Editing a nanobody against ribosomal protein bS20

The starting design is a 123-residue nanobody modelled against the helices of small ribosomal subunit protein bS20, which it meets with both its CDR loops and its framework. Every structure and outcome here is computed, so nothing said about binding has been measured.

Target sequence: MAHHKSAIKRIKQNEKRNARNRHQKSTLKTYIKRVREAVESKDKEAAVAALQVAIPVIDKTATKGVIHKANASRSVSRLTKLVNTLG

Starting nanobody: QLQLVETGGGLVKPGGSLRLSCVVSGFTIGDSDLAWVRQAPGKELEWVSSILPGVGKTYYEDSVKGRFTISTDNAKNTLYLQMSSLKPEDTAVYYCARGSDSIDYDDDDYKHWGQGTQVTVSS

Co-folded model of the target and the binder:
Amino acid sequence: MAHHKSAIKRIKQNEKRNARNRHQKSTLKTYIKRVREAVESKDKEAAVAALQVAIPVIDKTATKGVIHKANASRSVSRLTKLVNTLG
Amino acid sequence: QLQLVETGGGLVKPGGSLRLSCVVSGFTIGDSDLAWVRQAPGKELEWVSSILPGVGKTYYEDSVKGRFTISTDNAKNTLYLQMSSLKPEDTAVYYCARGSDSIDYDDDDYKHWGQGTQVTVSS
């Protein structure tokens, strides 16, 4: 049985998508984008500062049920890895 | 190649405890988004807990918060799930998994999985 590929799809969706949450998701994407832009500019200080601001926003968005906690965890992980590429 | 191997499952009575271990190879555990995901018979996969060792953050599904503890031992390249106050609804195959490298908050794919270890909570 090909657990890995089926499992990837199936994990995805116990989180209720909620149209009222679109503003909060858009705000979240803005904070994530700012981290990515700072890393593209190779400005480590700006990237670390942007990450420190983004993490609590991601976590609070998950606490409010707007995004799944697994997604919050992955977002924090990937943004941290991205910032760490700057040394 | 990347490998994740779970051990520590077994049969336990309600209220009991187990510690699951996941030994990893082929990647550095401290840089990883690691998770425990479980599947009860005939049910969909359910995310249980995640750890970000490099950030020092842990996340828990609401039904296990306060009962389960996720941790790592970087020297042993091992992820743990300490389970206490176990309930029959915790019965499942438990997988350890490594998250994808996407930074999009809508991307929840796990790319690498272990084979799983069975936990059965029964009188």

Numbering runs sequentially along each chain, without an antibody scheme. In CDR2, Leu52 lies against target Ser73, Val76 and Ser77, Val55 meets target Val76 and Thr80, and Lys57 and Tyr59 engage target Asp59. Asp33 of CDR1 rests on target Ser77, while Ile103 and Tyr110 of CDR3 touch target Arg78 and Arg74, respectively. In the framework, Trp47 and Asp62 sit by target Lys69, and Val37, Leu45 and Trp113 reach the target's N-terminal region.

Each round edits the template, meaning the best nanobody so far, and is compared with it.

What does Lys57Ile do in CDR2?

Prediction: It ranks far lower. Lys57 forms a salt bridge with target Asp59 and leans on target Ile55, whereas the variant cannot be placed reliably. Isoleucine is hydrophobic but cannot pair with an acid, so the missing charge is a likely cause.

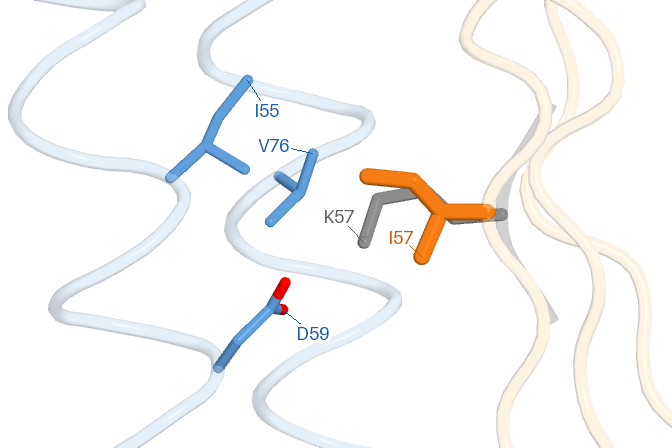
Lys57Ile near target Ile55, Asp59 and Val76, with the old side chain gray, the new one orange and target residues blue. The close-ups each come from a single predicted structure, whose polar contacts are dashed; only those that persist from model to model count as bonds in the text.

How does Gly99Asp fare in CDR3?

Prediction: It ranks about the same and is not kept. Glycine only grazes target Arg74; aspartate forms salt bridges with target Arg74 and Arg78. The pose shifts, adding CDR3 hydrogen bonds to that same Arg78 but taking binder Asp33 off target Ser77. The cost of stripping water from the charges may offset the gains.

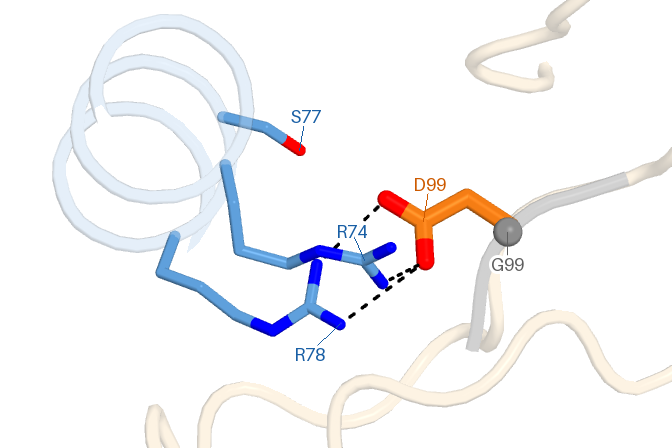
Gly99Asp near target Arg74, Ser77 and Arg78, with the old binder laid onto the new pose.

What follows from the charge reversal Asp101Lys?

Prediction: The variant scores below the template. Asp101, in CDR3, has no consistent target contact at this stage, and the lysine version has no dependable pose. Repulsion from the basic target surface nearby is one possible reason.

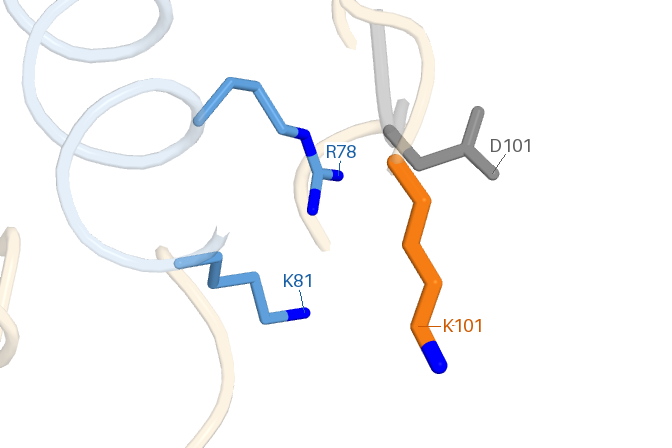
Asp101Lys laid onto the template's pose, near target Arg78 and Lys81.

What about Arg98His, at the base of CDR3?

Prediction: It is computed to be unfavorable. Arg98 makes no lasting contact with the target, yet the variant's placement is uncertain. The contacts do not explain this, though the arginine might support the loop's shape.

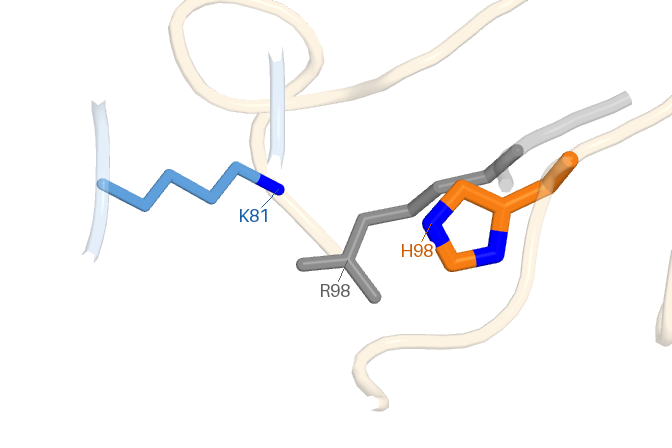
Arg98His shown with target Lys81.

What happens with Asp107Phe in CDR3?

Prediction: The ranking is essentially unchanged, and the template stays. Aspartate brushes target Arg74, and the ring only brushes target Arg74 and Arg78, suggesting that neither side chain contributes much. Elsewhere, the backbone of binder Ile103 gains a hydrogen bond to target Arg36, while binder Val55 leaves target Val76.

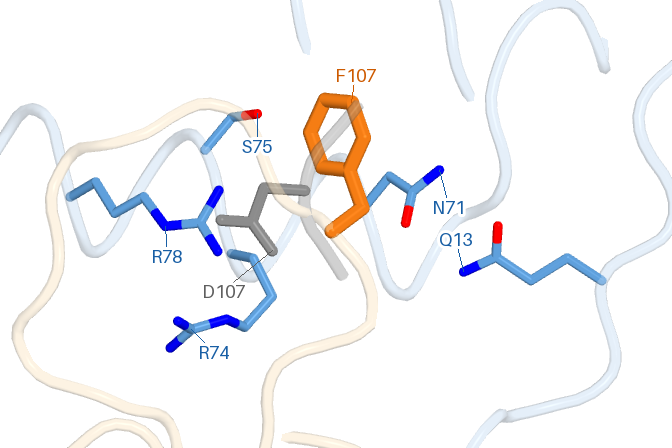
Asp107Phe near target Asn71, Arg74 and Arg78.

How does the pair Asp33Arg + Asp101Leu do?

Prediction: It ranks far worse. In the template, Asp33 rests on target Ser77 and Asp101 has no regular partner; the variant finds no clear pose. A more positive binder may suit this basic surface poorly, but the two edits cannot be separated here.

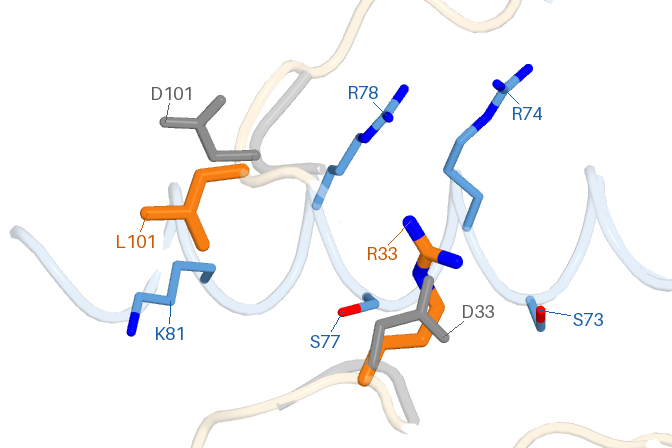
Asp33Arg + Asp101Leu near target Ser77, Arg78 and Lys81.

What does Asp33Trp do in CDR1?

Prediction: The variant is expected to be a much weaker binder. A small acid against target Ser77 becomes a bulky ring, and no reliable complex emerges. Crowding, loss of the charge or both could be responsible.

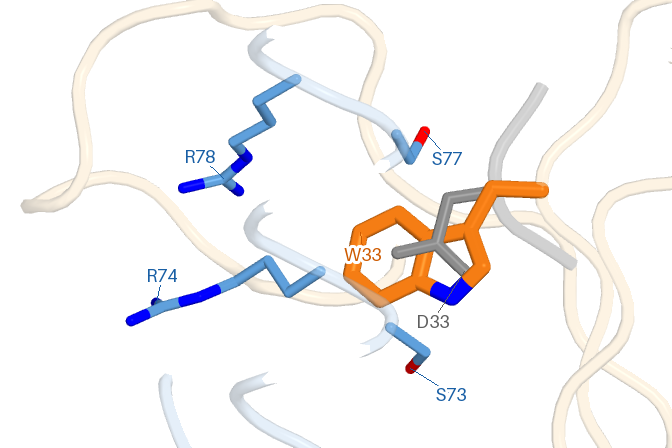
Asp33Trp beside target Ser73, Arg74, Ser77 and Arg78.

How does Gly99Met fare?

Prediction: It ranks far higher and becomes the template. Where glycine hardly reaches target Arg74, methionine lies against it. In the shifted pose, binder Ser50 hydrogen-bonds to target Ser73, the backbone of binder Asp107 bonds to target Arg78, and binder Asp109 forms a salt bridge with target Arg74. Binder Trp47, Val55 and Tyr110 give up contacts with target His68, Val76 and Arg74, respectively. Since aspartate here brings no gain, the position seems to reward a flexible nonpolar chain that can cover the arginine's hydrocarbon stem.

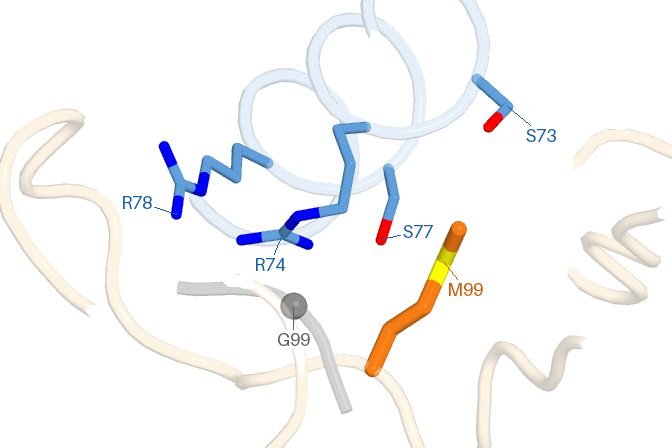
Gly99Met beside target Ser73, Arg74, Ser77 and Arg78.

What follows from the charge reversal Asp109Arg in CDR3?

Prediction: It scores about level with the template and is set aside. Asp109 lies against target Arg74 and forms salt bridges with it and target Arg78. Arginine keeps the packing and hydrogen-bonds to target Asn71, while binder Asp107 loses its backbone bond. The salt bridges appear replaceable, perhaps because the new hydrogen bond compensates.

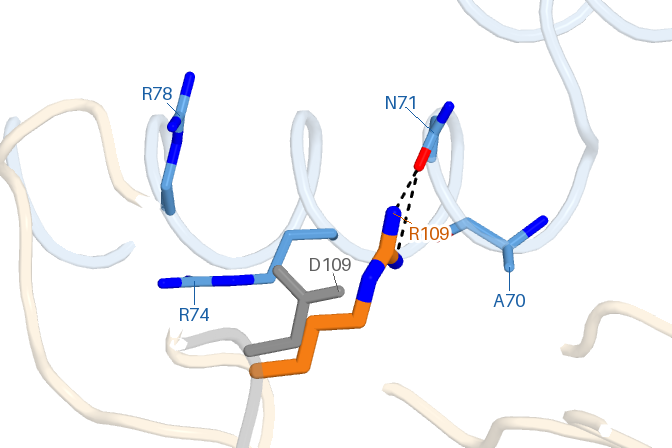
Asp109Arg near target Asn71, Arg74 and Arg78.

And Asp109Pro at the same position?

Prediction: It is computed to be strongly unfavorable. The aspartate's contacts with target Arg74 and Arg78 give way to an unresolved pose. Because arginine is tolerated, charge loss alone is an unlikely explanation; proline's ring more probably distorts the loop's backbone.

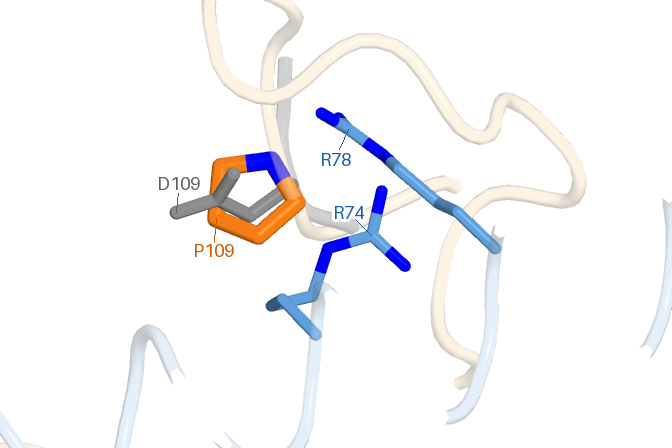
Asp109Pro laid onto the template's pose, near target Arg74 and Arg78.

What does Leu52Phe do in CDR2?

Prediction: It scores far below the template. Leucine fits against target Ser73, Val76 and Ser77, but the phenylalanine variant cannot be positioned with confidence. Both are hydrophobic, so the larger, rigid ring probably fits this stretch of helix badly.

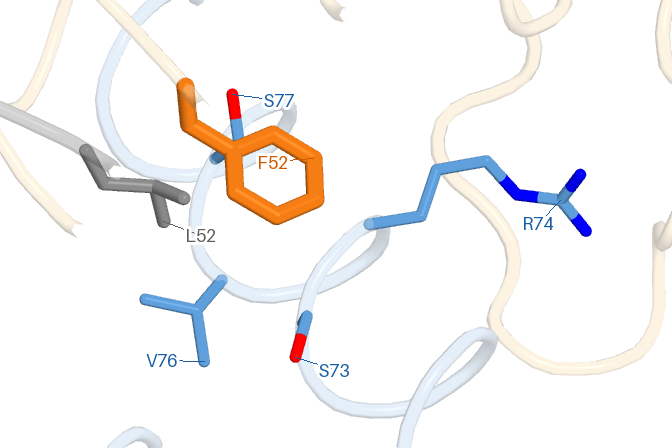
Leu52Phe beside target Ser73, Val76 and Ser77.

How does Asp101Trp compare?

Prediction: It ranks far lower. In the current template, Asp101 forms a salt bridge with target Lys81, whereas tryptophan merely lies against that lysine. The pose moves, restoring contacts with target Ile11 and His68 but breaking the backbone bond from binder Asp107 to target Arg78. The added packing apparently cannot replace the acid.

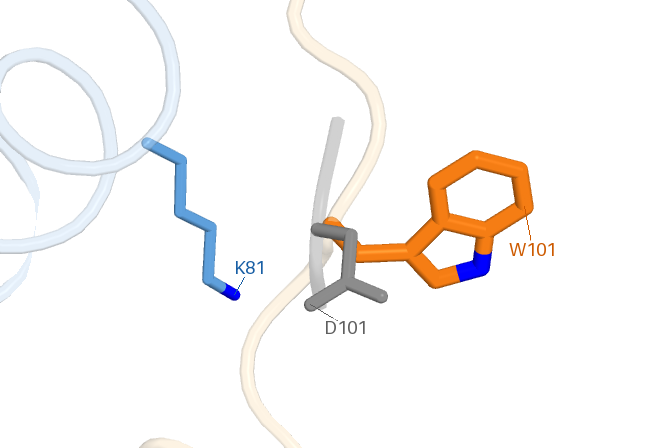
Asp101Trp beside target Lys81.

What happens with Asp108Phe in CDR3?

Prediction: A much weaker binder is expected. Aspartate only skims target Arg74 and Arg78. Phenylalanine instead contacts target Ile8, and neighboring binder Asp109 loses its salt bridge to target Arg78. That bridge is dispensable in Asp109Arg, so its loss hardly explains the drop; the ring may also disturb the loop.

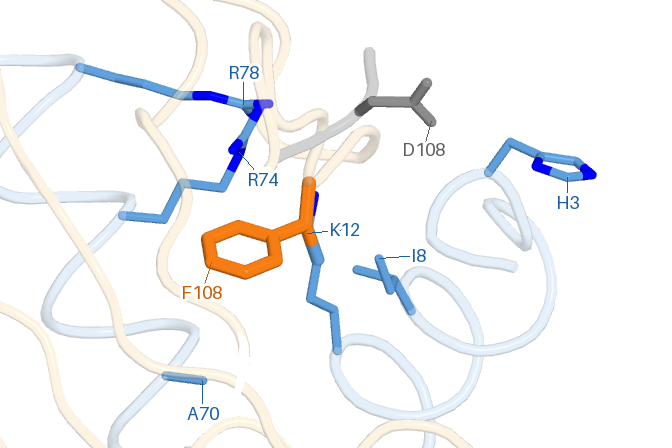
Asp108Phe among target Ile8, Lys12, Arg74 and Arg78.

What about Lys111Ser, near the end of CDR3?

Prediction: It ranks better and is carried forward. Neither side chain holds a contact with the target. Elsewhere, binder Glu44 gains a salt bridge with target Lys9, and binder Asp107 loses its backbone bond to target Arg78. Any benefit looks indirect, possibly through less positive charge facing a basic protein.

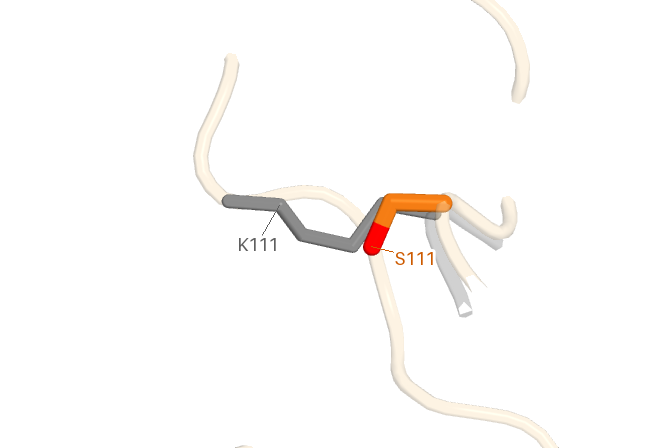
Lys111Ser, with no target residue close enough to draw.

How does the pair Ser50Ala + Tyr105Glu do?

Prediction: It is computed to be favorable, and both edits join the template. In CDR2, alanine gives up serine's hydrogen bond to target Ser73. In CDR3, glutamate keeps tyrosine's packing against target Arg78 and adds a salt bridge with target Arg36. Binder Asp101 now lies against target Lys81, while binder Ser100 loses its backbone bond to that lysine and binder Trp113 leaves target His4. The new salt bridge is a plausible contributor, but neither edit is tested alone.

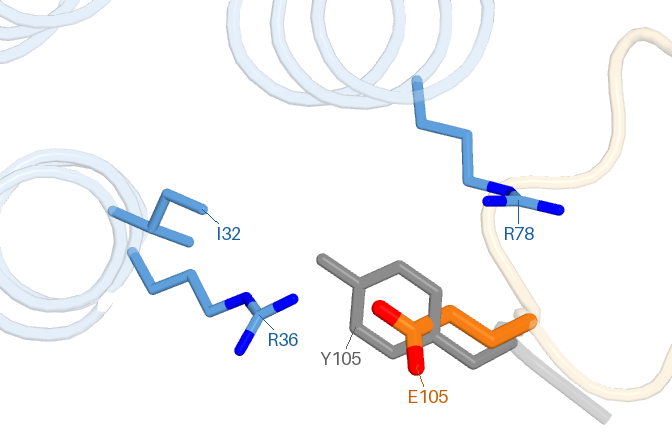
Tyr105Glu near target Ile32, Arg36 and Arg78.

What does Tyr59Arg do in CDR2?

Prediction: It ranks far worse. The binder's tyrosine hydrogen-bonds to target Asp59 and lies against both it and target Ser73. Arginine could in principle pair with that acid, yet the variant has no trustworthy pose. The ring's shape and the position of its hydroxyl probably matter more than an opposite charge.

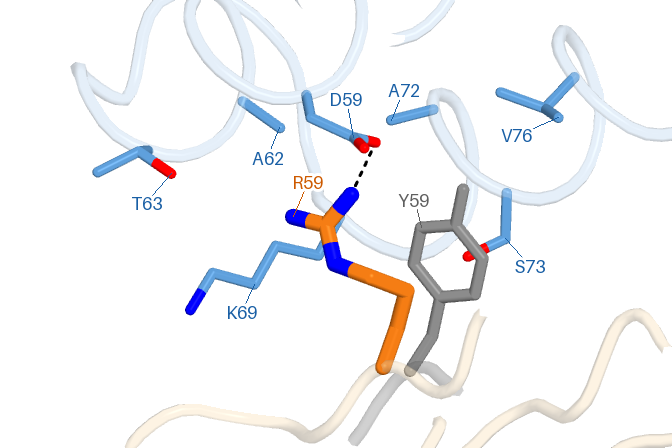
Tyr59Arg among target Asp59, Lys69, Ala72 and Ser73.

How does Leu52Asn fare?

Prediction: The edit is computed to be strongly unfavorable. Asparagine hydrogen-bonds to the backbone of target Ser73, but leucine's packing across target Ser73, Val76 and Ser77 disappears, as does the packing of binder Asp101 on target Lys81. Together with Leu52Phe, this suggests a need for both nonpolar character and a particular shape.

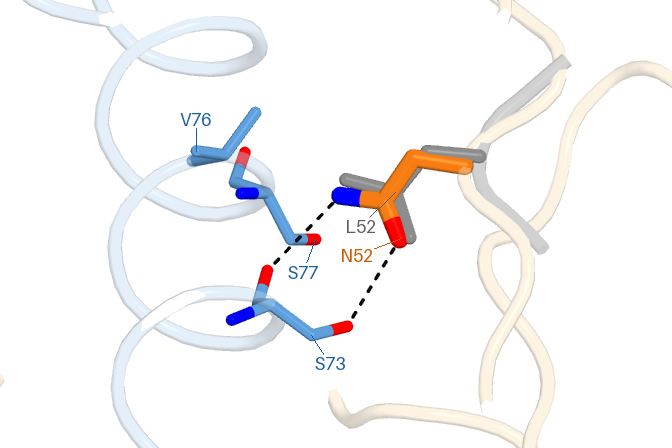
Leu52Asn beside target Ser73, Val76 and Ser77.

What comes of Asp33Tyr + Leu52Asn?

Prediction: The pair scores far below the template. Asp33 by now hydrogen-bonds to target Ser77 and forms a salt bridge with target Lys81, next to the patch that binder Leu52 covers. With both replaced, the pose is undetermined. Leu52Asn is already very costly alone, so the tyrosine's share is unknown.

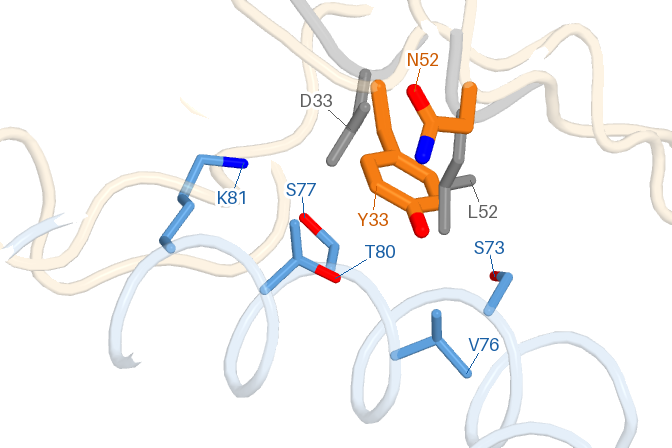
Asp33Tyr + Leu52Asn laid onto the template's pose, near target Ser73, Val76, Ser77 and Lys81.

What happens with Ser100Lys in CDR3?

Prediction: It ranks lower. This residue's backbone hydrogen bond moves from target Arg74 to target Lys81, and binder Glu105 loses its contacts with target Arg36 and Arg78. A long positive side chain among basic neighbors may push the loop out of position.

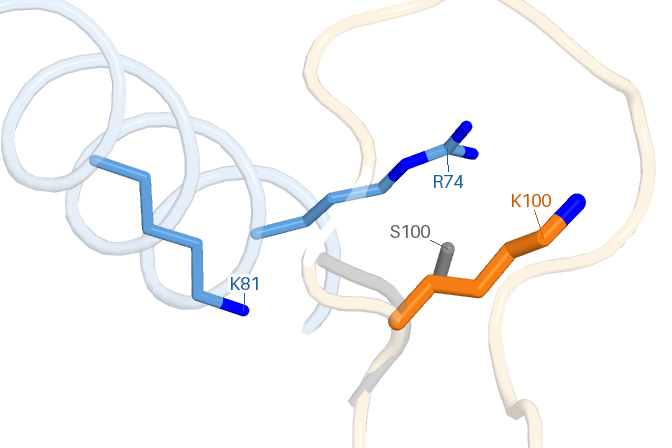
Ser100Lys near target Arg74 and Lys81.

The best design overall carries Ser50Ala + Gly99Met + Tyr105Glu + Lys111Ser. It ranks far above the starting design, and its interface is predicted with confidence.

Final nanobody: QLQLVETGGGLVKPGGSLRLSCVVSGFTIGDSDLAWVRQAPGKELEWVSAILPGVGKTYYEDSVKGRFTISTDNAKNTLYLQMSSLKPEDTAVYYCARMSDSIDEDDDDYSHWGQGTQVTVSS

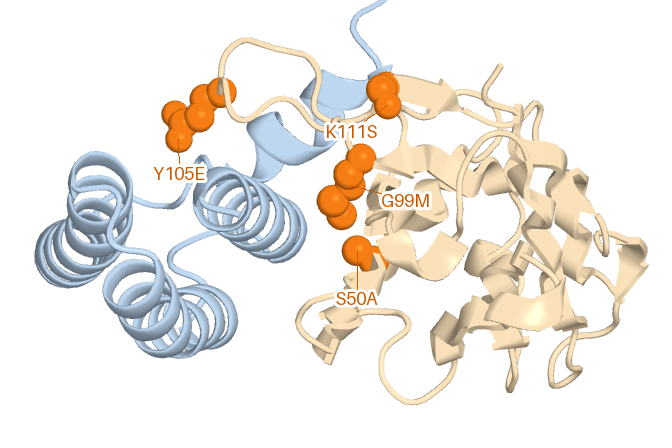
The whole final complex, with the target pale blue, the binder pale orange and side chains that differ from the start as orange spheres.

What does this target want from a binder?

The predictions favor a closely fitted CDR2, with leucine at binder position 52 against target Ser73, Val76 and Ser77, and binder Lys57 and Tyr59 engaging target Asp59. They also favor small acids at binder positions 33 and 101 near target Lys81, and methionine at 99, the only single edit to bring a large gain. Framework Trp47 and Asp62 keep their contacts with target Lys69, though neither is tested.

Across CDR3, the predictions lean toward an acidic loop facing target Arg36, Arg74 and Arg78, with Asp108 retained, serine at 111, and Glu105 as tested alongside Ala50. Charge is not the whole story, since an acid at binder position 99 gains nothing and arginine at 109 is tolerated. They argue against bulky replacements at binder positions 33, 52, 101 and 108, asparagine at 52, added positive charge at 59, 100 or 101, proline at 109, and giving up Lys57 or Arg98.